Mutating a minibinder against a Sulfolobaceae nucleotidyl transferase domain protein

The target is a polymerase nucleotidyl transferase domain-containing protein from Sulfolobaceae, and the chain shown may be just one domain of it.

Target sequence: MEPLKRINFLRNWREAFAKLDLGRFEEVYVFGSVVTGKITGGSDIDVIVVVKRGEDRNKALIDFIDEVESKLGEEASYLFDVKVIYEDEKELPPYRSFLRNAVRVR

The site of interest comprises the target's helical residues Arg57, Asn58, Leu61, Ile62, Ile65, Asp66, Glu69, Glu74, Ser77 and Tyr78, and its strand residues Val82, Lys83 and Val84.

The starting minibinder, 66 residues long: MTLRELYEEMAKAKDPEEFMQEFRERLKDPEKREEAKKLLEELINFETKHEFRLYLRIRRLYRRAQ

A model of the two together, with the target as the first chain:
Amino acid sequence: MEPLKRINFLRNWREAFAKLDLGRFEEVYVFGSVVTGKITGGSDIDVIVVVKRGEDRNKALIDFIDEVESKLGEEASYLFDVKVIYEDEKELPPYRSFLRNAVRVR
Amino acid sequence: MTLRELYEEMAKAKDPEEFMQEFRERLKDPEKREEAKKLLEELINFETKHEFRLYLRIRRLYRRAQ
């Protein structure tokens, strides 16, 4: 993806998330540079996906990426840096710190 | 081709992008497409960001070769 197109996509990350069907997940949060506004050409959309204990985390990650690809296209999938955690891990470092100022989108 | 063999080939490659172009070309062969499918089945158990991004790159090439 062209650098200026990438930066514009990252700047409008809330519009991108509005297109996604995230109902399969317990919670979804966005954190990092797109939330703080300090976006560079190397920035990603940092995402925490929360699932119930017992779920296959890699399957959940693939499901999230499949939804991104379906609604936003294949190139967009490379812009997301996704961490899948269980509900009980939200209180553990580093996730507790990431979640402190995160924006909940599911 | 096994995941270990893939990593060994990538480590020997002088140019990562040239390696991926060669990998794309080999998918014209149905046998190589079947090998790529098996690689994807192994990569879905990724533990690192690098492995996951490799999974996505190979998956894109595999789907386009279909």
């Amino acid at each position: 993806m062209e650098p200026l197109k990438r930066i514009n996509f990252l700047r409008n990350w809330r519009e991108a998330f509005a297109k996604l069907d995230l109902g399969r997940f317990e919670e979804v949060y966005v954190f990092g540079s797109v939330v703080t506004g300090k976006i560079t050409g190397g920035s990603d959309i940092d995402v925490i996906v929360v699932v119930k204990r017992g779920e296959d985390r890699n399957k959940a990650l693939i499901d999230f990426i499949d939804e991104v690809e379906s609604k936003l296209g294949e190139e967009a999938s490379y812009l997301f840096d996704v961490k899948v955690i269980y509900e009980d891990e939200k209180e553990l470092p580093p996730y507790r710190s990431f979640l402190r100022n995160a924006v909940r989108v599911r | 081709m096994t995941l270990r063999e893939l990593y060994e080939e990538m480590a020997k490659a002088k140019d990562p992008e040239e390696f991926m172009q060669e990998f794309r070309e080999r998918l014209k062969d149905p046998e190589k497409r079947e090998e790529a499918k098996k690689l994807l089945e192994e990569l879905i158990n990724f533990e690192t960001k690098h492995e996951f991004r490799l999974y996505l790159r190979i998956r894109r090439l595999y789907r386009r070769a279909q």

Every structure and outcome here is computed, with no binding measurement behind it. Each mutant is made from, and compared with, the best design so far, called the template. At first this is the starting minibinder, which cannot be placed reliably on the target.

1. R24E reverses a charge in the binder's second helix, while K49Q and R53P remove positive charges from its fourth. None of the old residues has a known partner. Would you expect these mutations to help the binder engage the target? No, they are predicted to hinder engagement. The mutant has no reliable placement either, so contacts cannot tell us why.

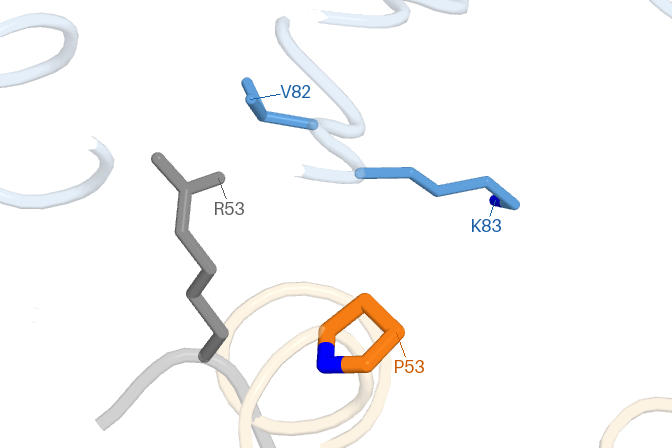
R53P near target Val82 and Lys83, with the old binder laid onto the new pose; the old side chain is gray, the new one orange and the target's residues blue. These views use one predicted model apiece and draw its polar contacts as dashes; a bond that most other predictions lack is treated as absent in the text.

2. F46Y adds a hydroxyl in the binder's third helix, and K49N and Y55I remove a charge and a ring from its fourth. Is complex formation favoured or disfavoured? Disfavoured, by prediction. With no trustworthy interface before or after, the cause stays open.

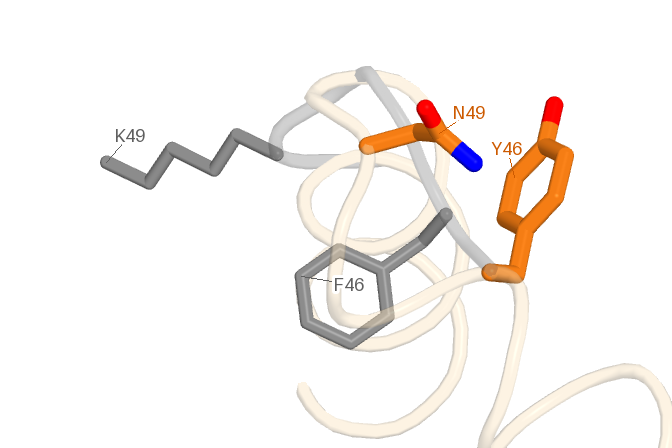
F46Y and K49N, with the old binder laid onto the new pose and no target residue near enough to draw.

3. I44A trims a side chain in the binder's third helix, alongside K49Q and R53P in the fourth. Could you say whether this is likely to hurt the interaction? Yes, the prediction is that it does. The binder still finds no definite position, and the three effects cannot be separated.

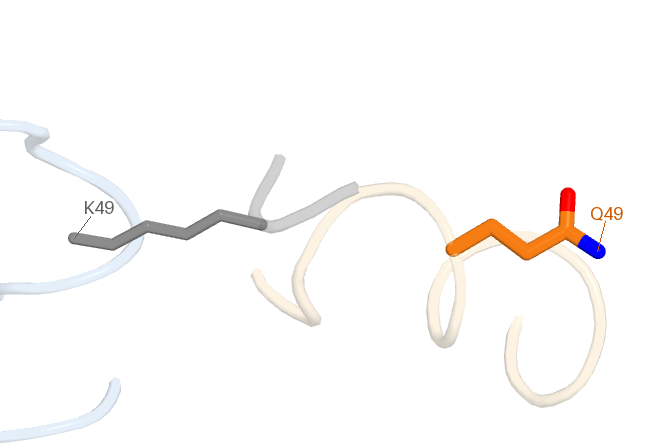
K49Q, with the old binder laid onto the new pose and no target residue within drawing range.

4. F52W and R60W put bulky rings on the binder's fourth helix, and L56T sets a small polar residue between them. Is that harmful or helpful to the complex? Harmful, as computed. Tryptophan offers plenty of surface to bury, but no convincing interface emerges here.

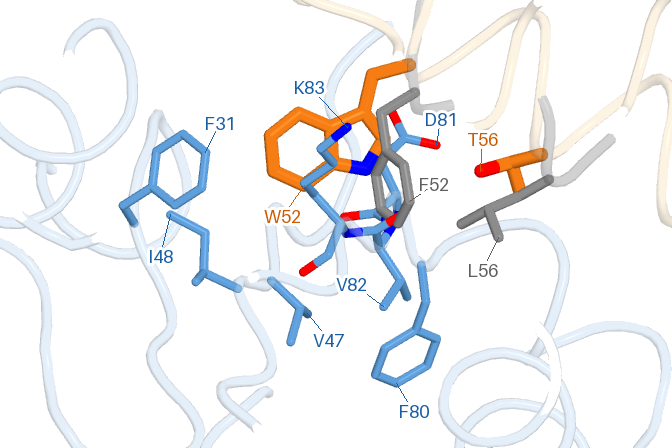
F52W and L56T, with the old binder laid onto the new pose, near target Phe31, Val47, Ile48 and Phe80 to Lys83.

5. K49N and L56V shorten two side chains of the binder's fourth helix. Would this mutant hurt the binder's grip on the target? Yes, it is expected to weaken binding. Valine suits a helix less well than leucine, which may contribute, but there are no dependable contacts to consult.

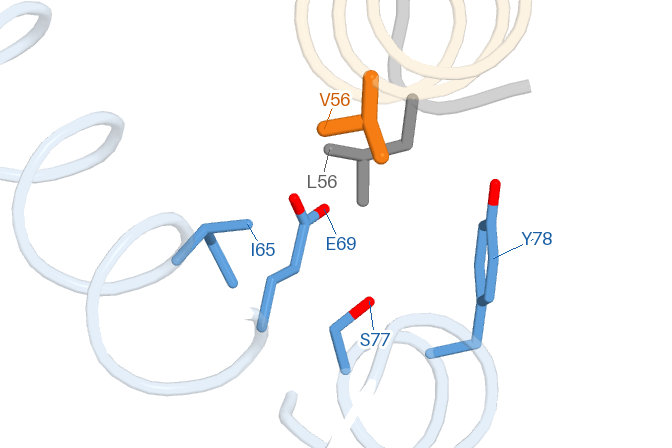
L56V beside target Ile65, Glu69, Ser77 and Tyr78.

6. Still on the starting template, I44A in the third helix is paired with R60H in the fourth. Would you expect this to help engagement? Yes, it is predicted to help, and the mutant becomes the template. A defined interface appears. Binder Ala44 makes a backbone hydrogen bond to target Asn58, while binder His60 hydrogen-bonds to target Glu69 and Tyr78 and rests against Glu74 and Tyr78. A compact polar ring plausibly suits this acidic, aromatic patch, although the two mutations must share the credit.

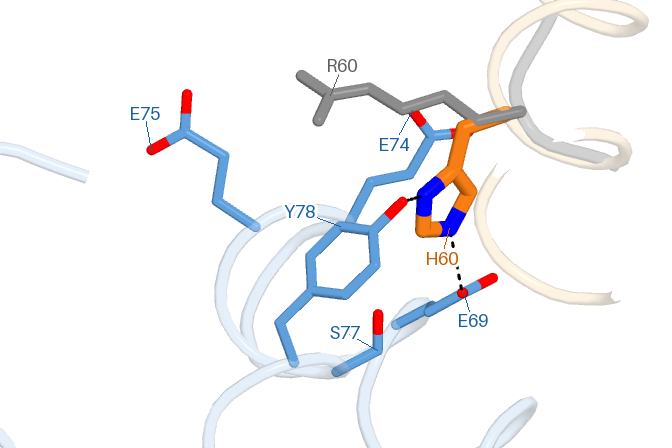
R60H among target Glu69, Glu74, Glu75, Ser77 and Tyr78.

7. Binder Phe46 lies against target Asn58, Leu61 and Ile62, with a backbone hydrogen bond to Asn58, and binder Lys49 forms a salt bridge with target Asp81. Do F46Y and K49Q favour or disfavour complex formation? They strongly disfavour it in the prediction. The binder loses its defined position, perhaps because a hydroxyl meets a greasy surface just as the charge pair supporting this arrangement disappears.

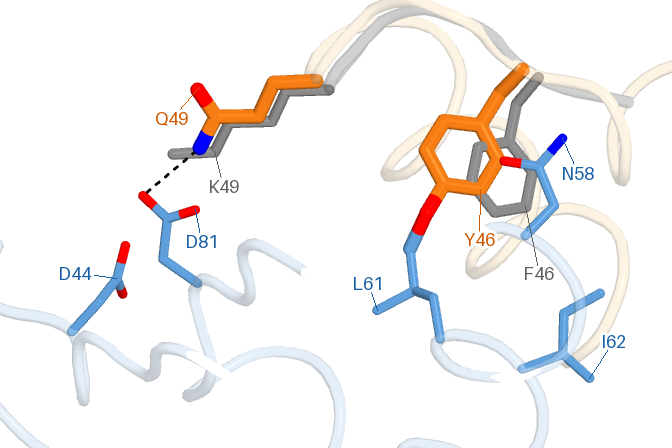
F46Y and K49Q with target Asp44, Asn58, Leu61, Ile62 and Asp81.

8. F46M replaces that same binder ring, and F52I replaces another, which covers target Leu61 and Ile65. Are these mutations likely to hurt the interaction? Yes, the predicted damage is large, and no reliable placement survives. Both new side chains are hydrophobic, which suggests that shape and size matter here as well as greasiness.

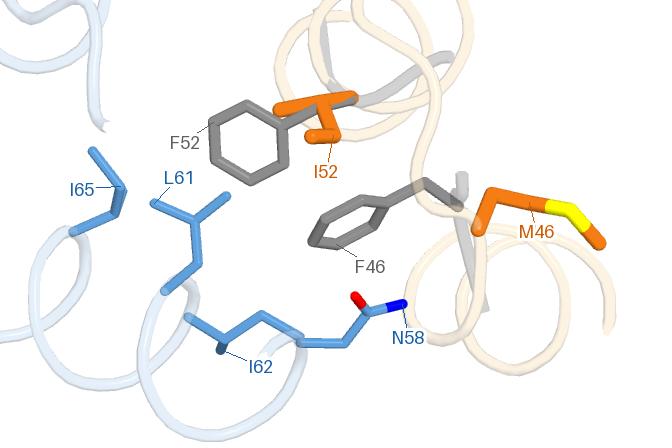
F46M and F52I, with the mutant laid onto the earlier pose, near target Asn58, Leu61, Ile62 and Ile65.

9. N45R changes a third-helix residue that only grazes target Asn58, while F46Y and K49Q again alter the binder's ring on target Leu61 and Ile62 and its bridge to Asp81. Is the combination harmful or helpful? Very harmful, as modelled. The interface is again unresolved, so the added arginine does not rescue the pair from mutant 7.

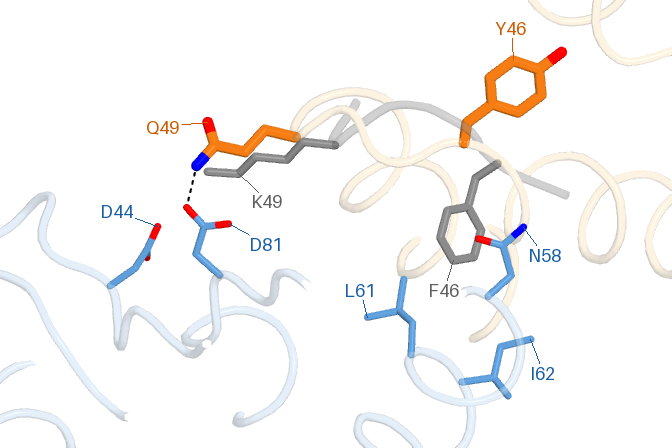
F46Y and K49Q near target Asp44, Asn58, Leu61, Ile62 and Asp81.

10. Binder Ala44 has its backbone bond to target Asn58, and binder His60 sits among target Glu69, Glu74 and Tyr78. Binder Arg53 bridges to target Asp44 and hydrogen-bonds to the backbone of Tyr78. Would A44G, R53S and H60L hurt the grip? Yes, predicted binding is far weaker, with no settled placement. Any of them could contribute: glycine loosens helices, serine lacks arginine's reach and charge, and leucine's side chain cannot hydrogen-bond.

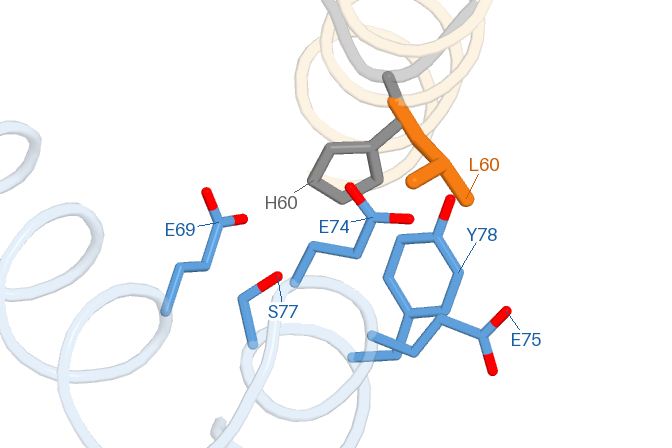
H60L with target Glu69, Glu74, Glu75, Ser77 and Tyr78.

11. Along the binder's fourth helix, Arg53 pairs with target Asp44, Arg57 brushes target Tyr78, and Arg63 pairs with target Glu69. Would you expect R53N, R57W and R63T to help engagement? No, they are predicted to hinder it severely, leaving no clear interface. Removing so much positive charge opposite an acidic surface is a likely cause, though the tryptophan's bulk may also count.

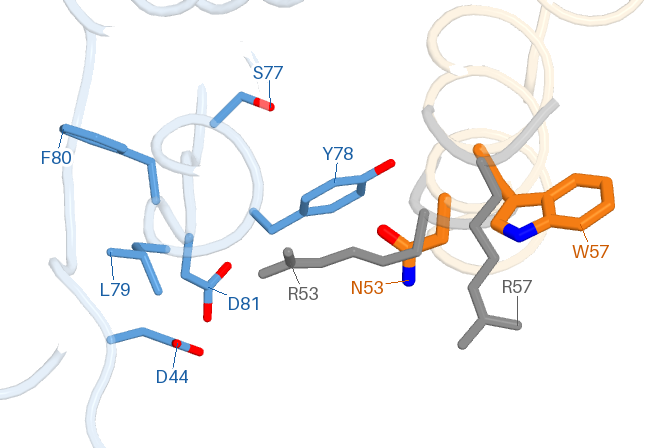
R53N and R57W near target Asp44 and Ser77 to Asp81.

12. N45K changes the binder residue that skims target Asn58, L56M the one leaning on target Tyr78, and H60L the one bonded to target Glu69 and Tyr78. Is complex formation favoured or disfavoured? Heavily disfavoured, by computation, and the binder can no longer be placed with confidence. As in mutant 10, losing the histidine's hydrogen bonds is a reasonable suspect, but neither mutant isolates it.

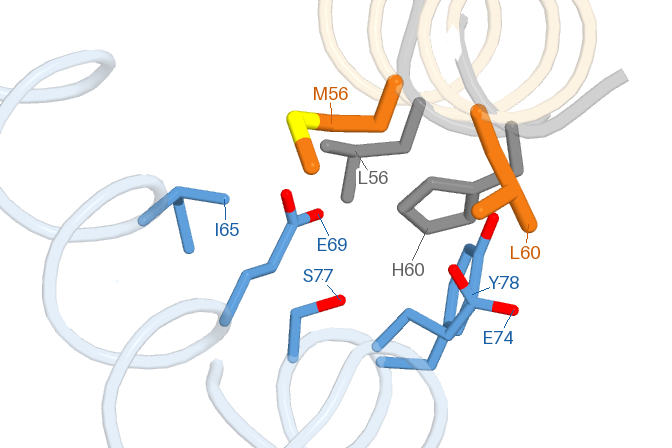
H60L and L56M with target Ile65, Glu69, Glu74, Ser77 and Tyr78.

13. F46H alters the binder ring lying on target Leu61 and Ile62, while K49H and R53Q replace the partners of target Asp81 and Asp44. Could you tell whether this is likely to hurt? Yes, the modelled interaction suffers greatly, and its geometry becomes uncertain. Presumably a more polar ring and two largely neutral side chains give up packing and charge pairing without supplying a substitute.

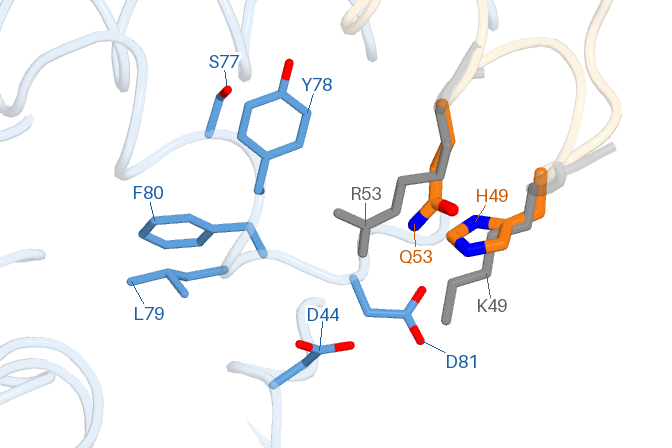
R53Q and K49H, with the mutant laid onto the earlier pose, near target Asp44 and Ser77 to Asp81.

14. A44I and H60R restore the binder's starting residues opposite target Asn58 and the patch around Tyr78, and R53Q replaces the partner of target Asp44. Is this harmful or helpful to the complex? The prediction says very harmful. This mutant is simply the starting sequence plus R53Q, and it likewise lacks a defined position, consistent with the template depending on its Ala44, its His60 or both.

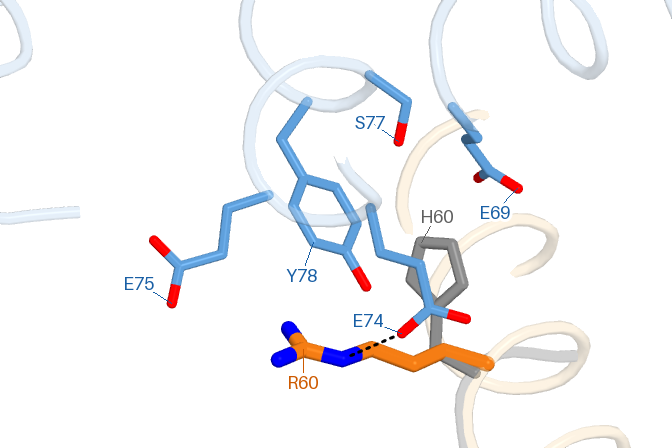
H60R among target Glu69, Glu74, Glu75, Ser77 and Tyr78.

15. E47M changes a binder loop residue with no lasting target contact. With it come K49Q, at the bridge to target Asp81, and R53P, at the links to target Asp44 and Tyr78. Would this mutant hurt the grip? No, it is predicted to improve it, and becomes the template. Binder Met47 nestles against target Asn58 and Ile62, with a backbone hydrogen bond to Asn58. Binder Gln49 lies on target Leu61 and Val84 and hydrogen-bonds to the Val84 backbone, while binder Pro53 has no steady partner. Elsewhere, binder Leu56 gains contact with target Ser77, and binder Phe46 lets go of target Asn58 and Leu61. The interface seems to shift, trading salt bridges for packing and backbone bonds. K49Q and R53P also occur in mutants 1 and 3, and K49Q in 7 and 9, so their value probably depends on context, perhaps on having Met47 and His60 together in the binder.

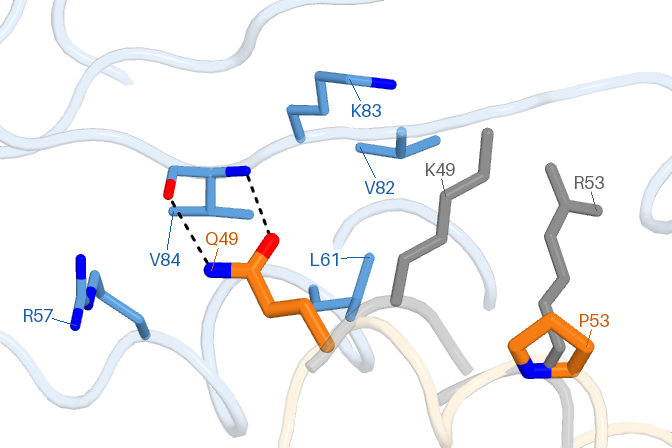
K49Q and R53P, with the old binder laid onto the new pose, near target Arg57, Leu61, Val82, Lys83 and Val84.

16. K32G in the binder's third helix and L54I in its fourth change residues with no steady target partner, while N45R changes the one just reaching target Asn58. Would you expect these to help engagement? Yes, predicted engagement improves, and all three pass into the template. Binder Arg45 makes a backbone hydrogen bond to target Asn58, and the other two stay off the interface. That bond may explain the gain, but it shows no specific need for arginine's charge, and effects within the binder remain possible.

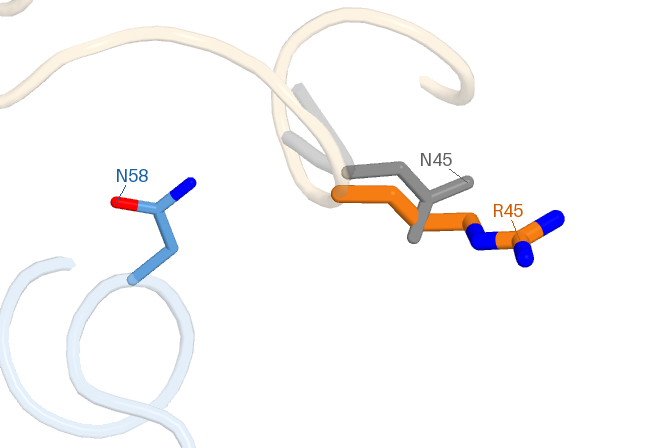
N45R beside target Asn58.

17. Binder Leu43, in the third helix, makes glancing contact with target Asn58, and binder Arg63 now forms salt bridges with target Glu69 and Glu74. Is complex formation favoured or disfavoured by L43V and R63P? Strongly disfavoured, as modelled. Binder Val43 keeps the glancing contact, but Pro63 holds nothing on the target. The lost charge pairing is the likelier cause, and proline may also disturb the end of the helix.

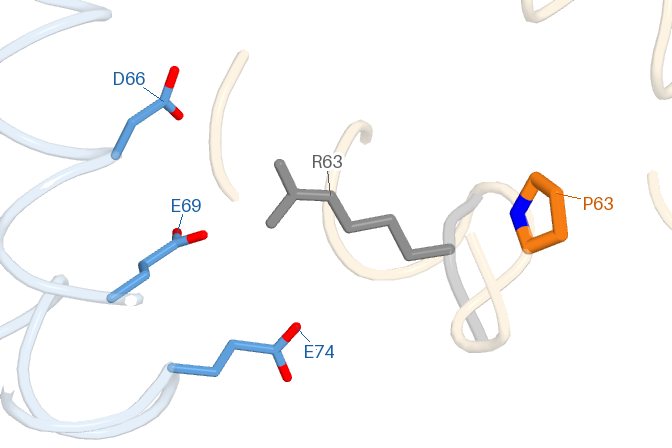
R63P with target Asp66, Glu69 and Glu74.

18. Y7R in the binder's first helix and P16E in a loop change residues without regular target contacts, while F52L replaces the ring on target Leu61 and Ile65. Is this likely to hurt the interaction? No, it is predicted to stay about the same, and the template is kept. Binder Leu52 covers the same target residues, and binder Gln49 gains contact with target Lys83. An aromatic ring seems dispensable here. The isoleucine of mutant 8 differs in shape, but also comes with F46M and an earlier template.

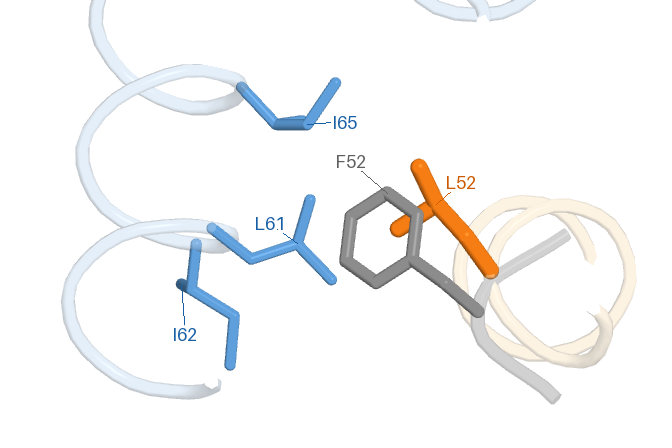
F52L against target Leu61, Ile62 and Ile65.

19. M47Q changes the binder residue on target Asn58 and Ile62, F52Y the one on target Leu61 and Ile65, and R63N the one paired with target Glu69 and Glu74. Is this harmful or helpful to the complex? Very harmful, by prediction, and no dependable placement remains. Polar groups probably sit poorly on the hydrophobic patch, and asparagine cannot form salt bridges, though the blame cannot be divided.

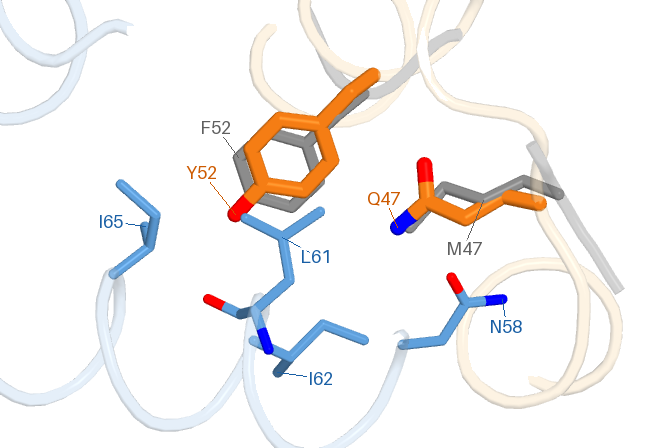
F52Y and M47Q, with the mutant laid onto the earlier pose, near target Asn58, Leu61, Ile62 and Ile65.

The best design overall is mutant 16, carrying K32G, I44A, N45R, E47M, K49Q, R53P, L54I and R60H. It is predicted to be far better than the start, with a confidently modelled interface.

Final sequence: MTLRELYEEMAKAKDPEEFMQEFRERLKDPEGREEAKKLLEELARFMTQHEFPIYLRIRHLYRRAQ

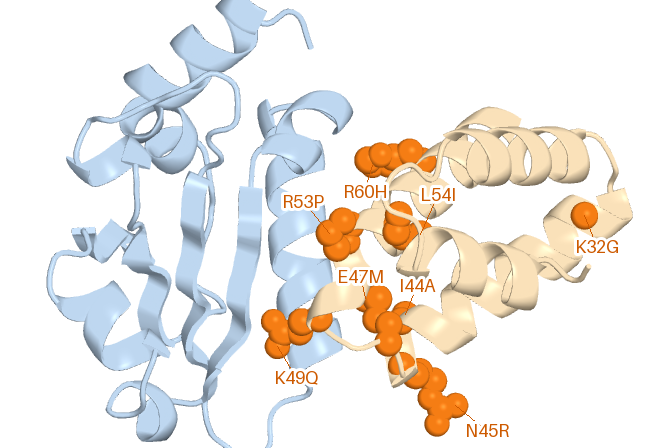
The whole final complex, with the target pale blue, the binder pale orange and side chains that differ from the start as orange spheres.

What, then, does this target want from a binder? Over target Leu61, Ile62 and Ile65, the predictions favour hydrophobic side chains: binder Met47, Tyr55, Leu56 and phenylalanine or leucine at 52. Beside that patch they favour hydrogen bonds involving backbone, from binder positions 45 and 47 to target Asn58 and from binder Gln49 to the target's strand at Val84. Around target Tyr78, where binder Leu56 and Arg57 also rest, they favour a hydrogen-bonding ring, binder His60, which arrives together with a small residue at 44. Opposite target Asp66, Glu69 and Glu74 they favour long, positive side chains, supplied by binder Arg59 and Arg63. Binder Tyr55 and Arg59 are supported by their contacts alone, since neither is varied within a defined interface.

The predictions disfavour mutants that remove the binder's charge at 63, put leucine or arginine at 60, or bring extra polar groups to 47 and 52. The salt bridges to target Asp44 and Asp81 appear expendable only when other contacts take their place. Because every mutation comes with others, these preferences are best read as combinations that suit the modelled site.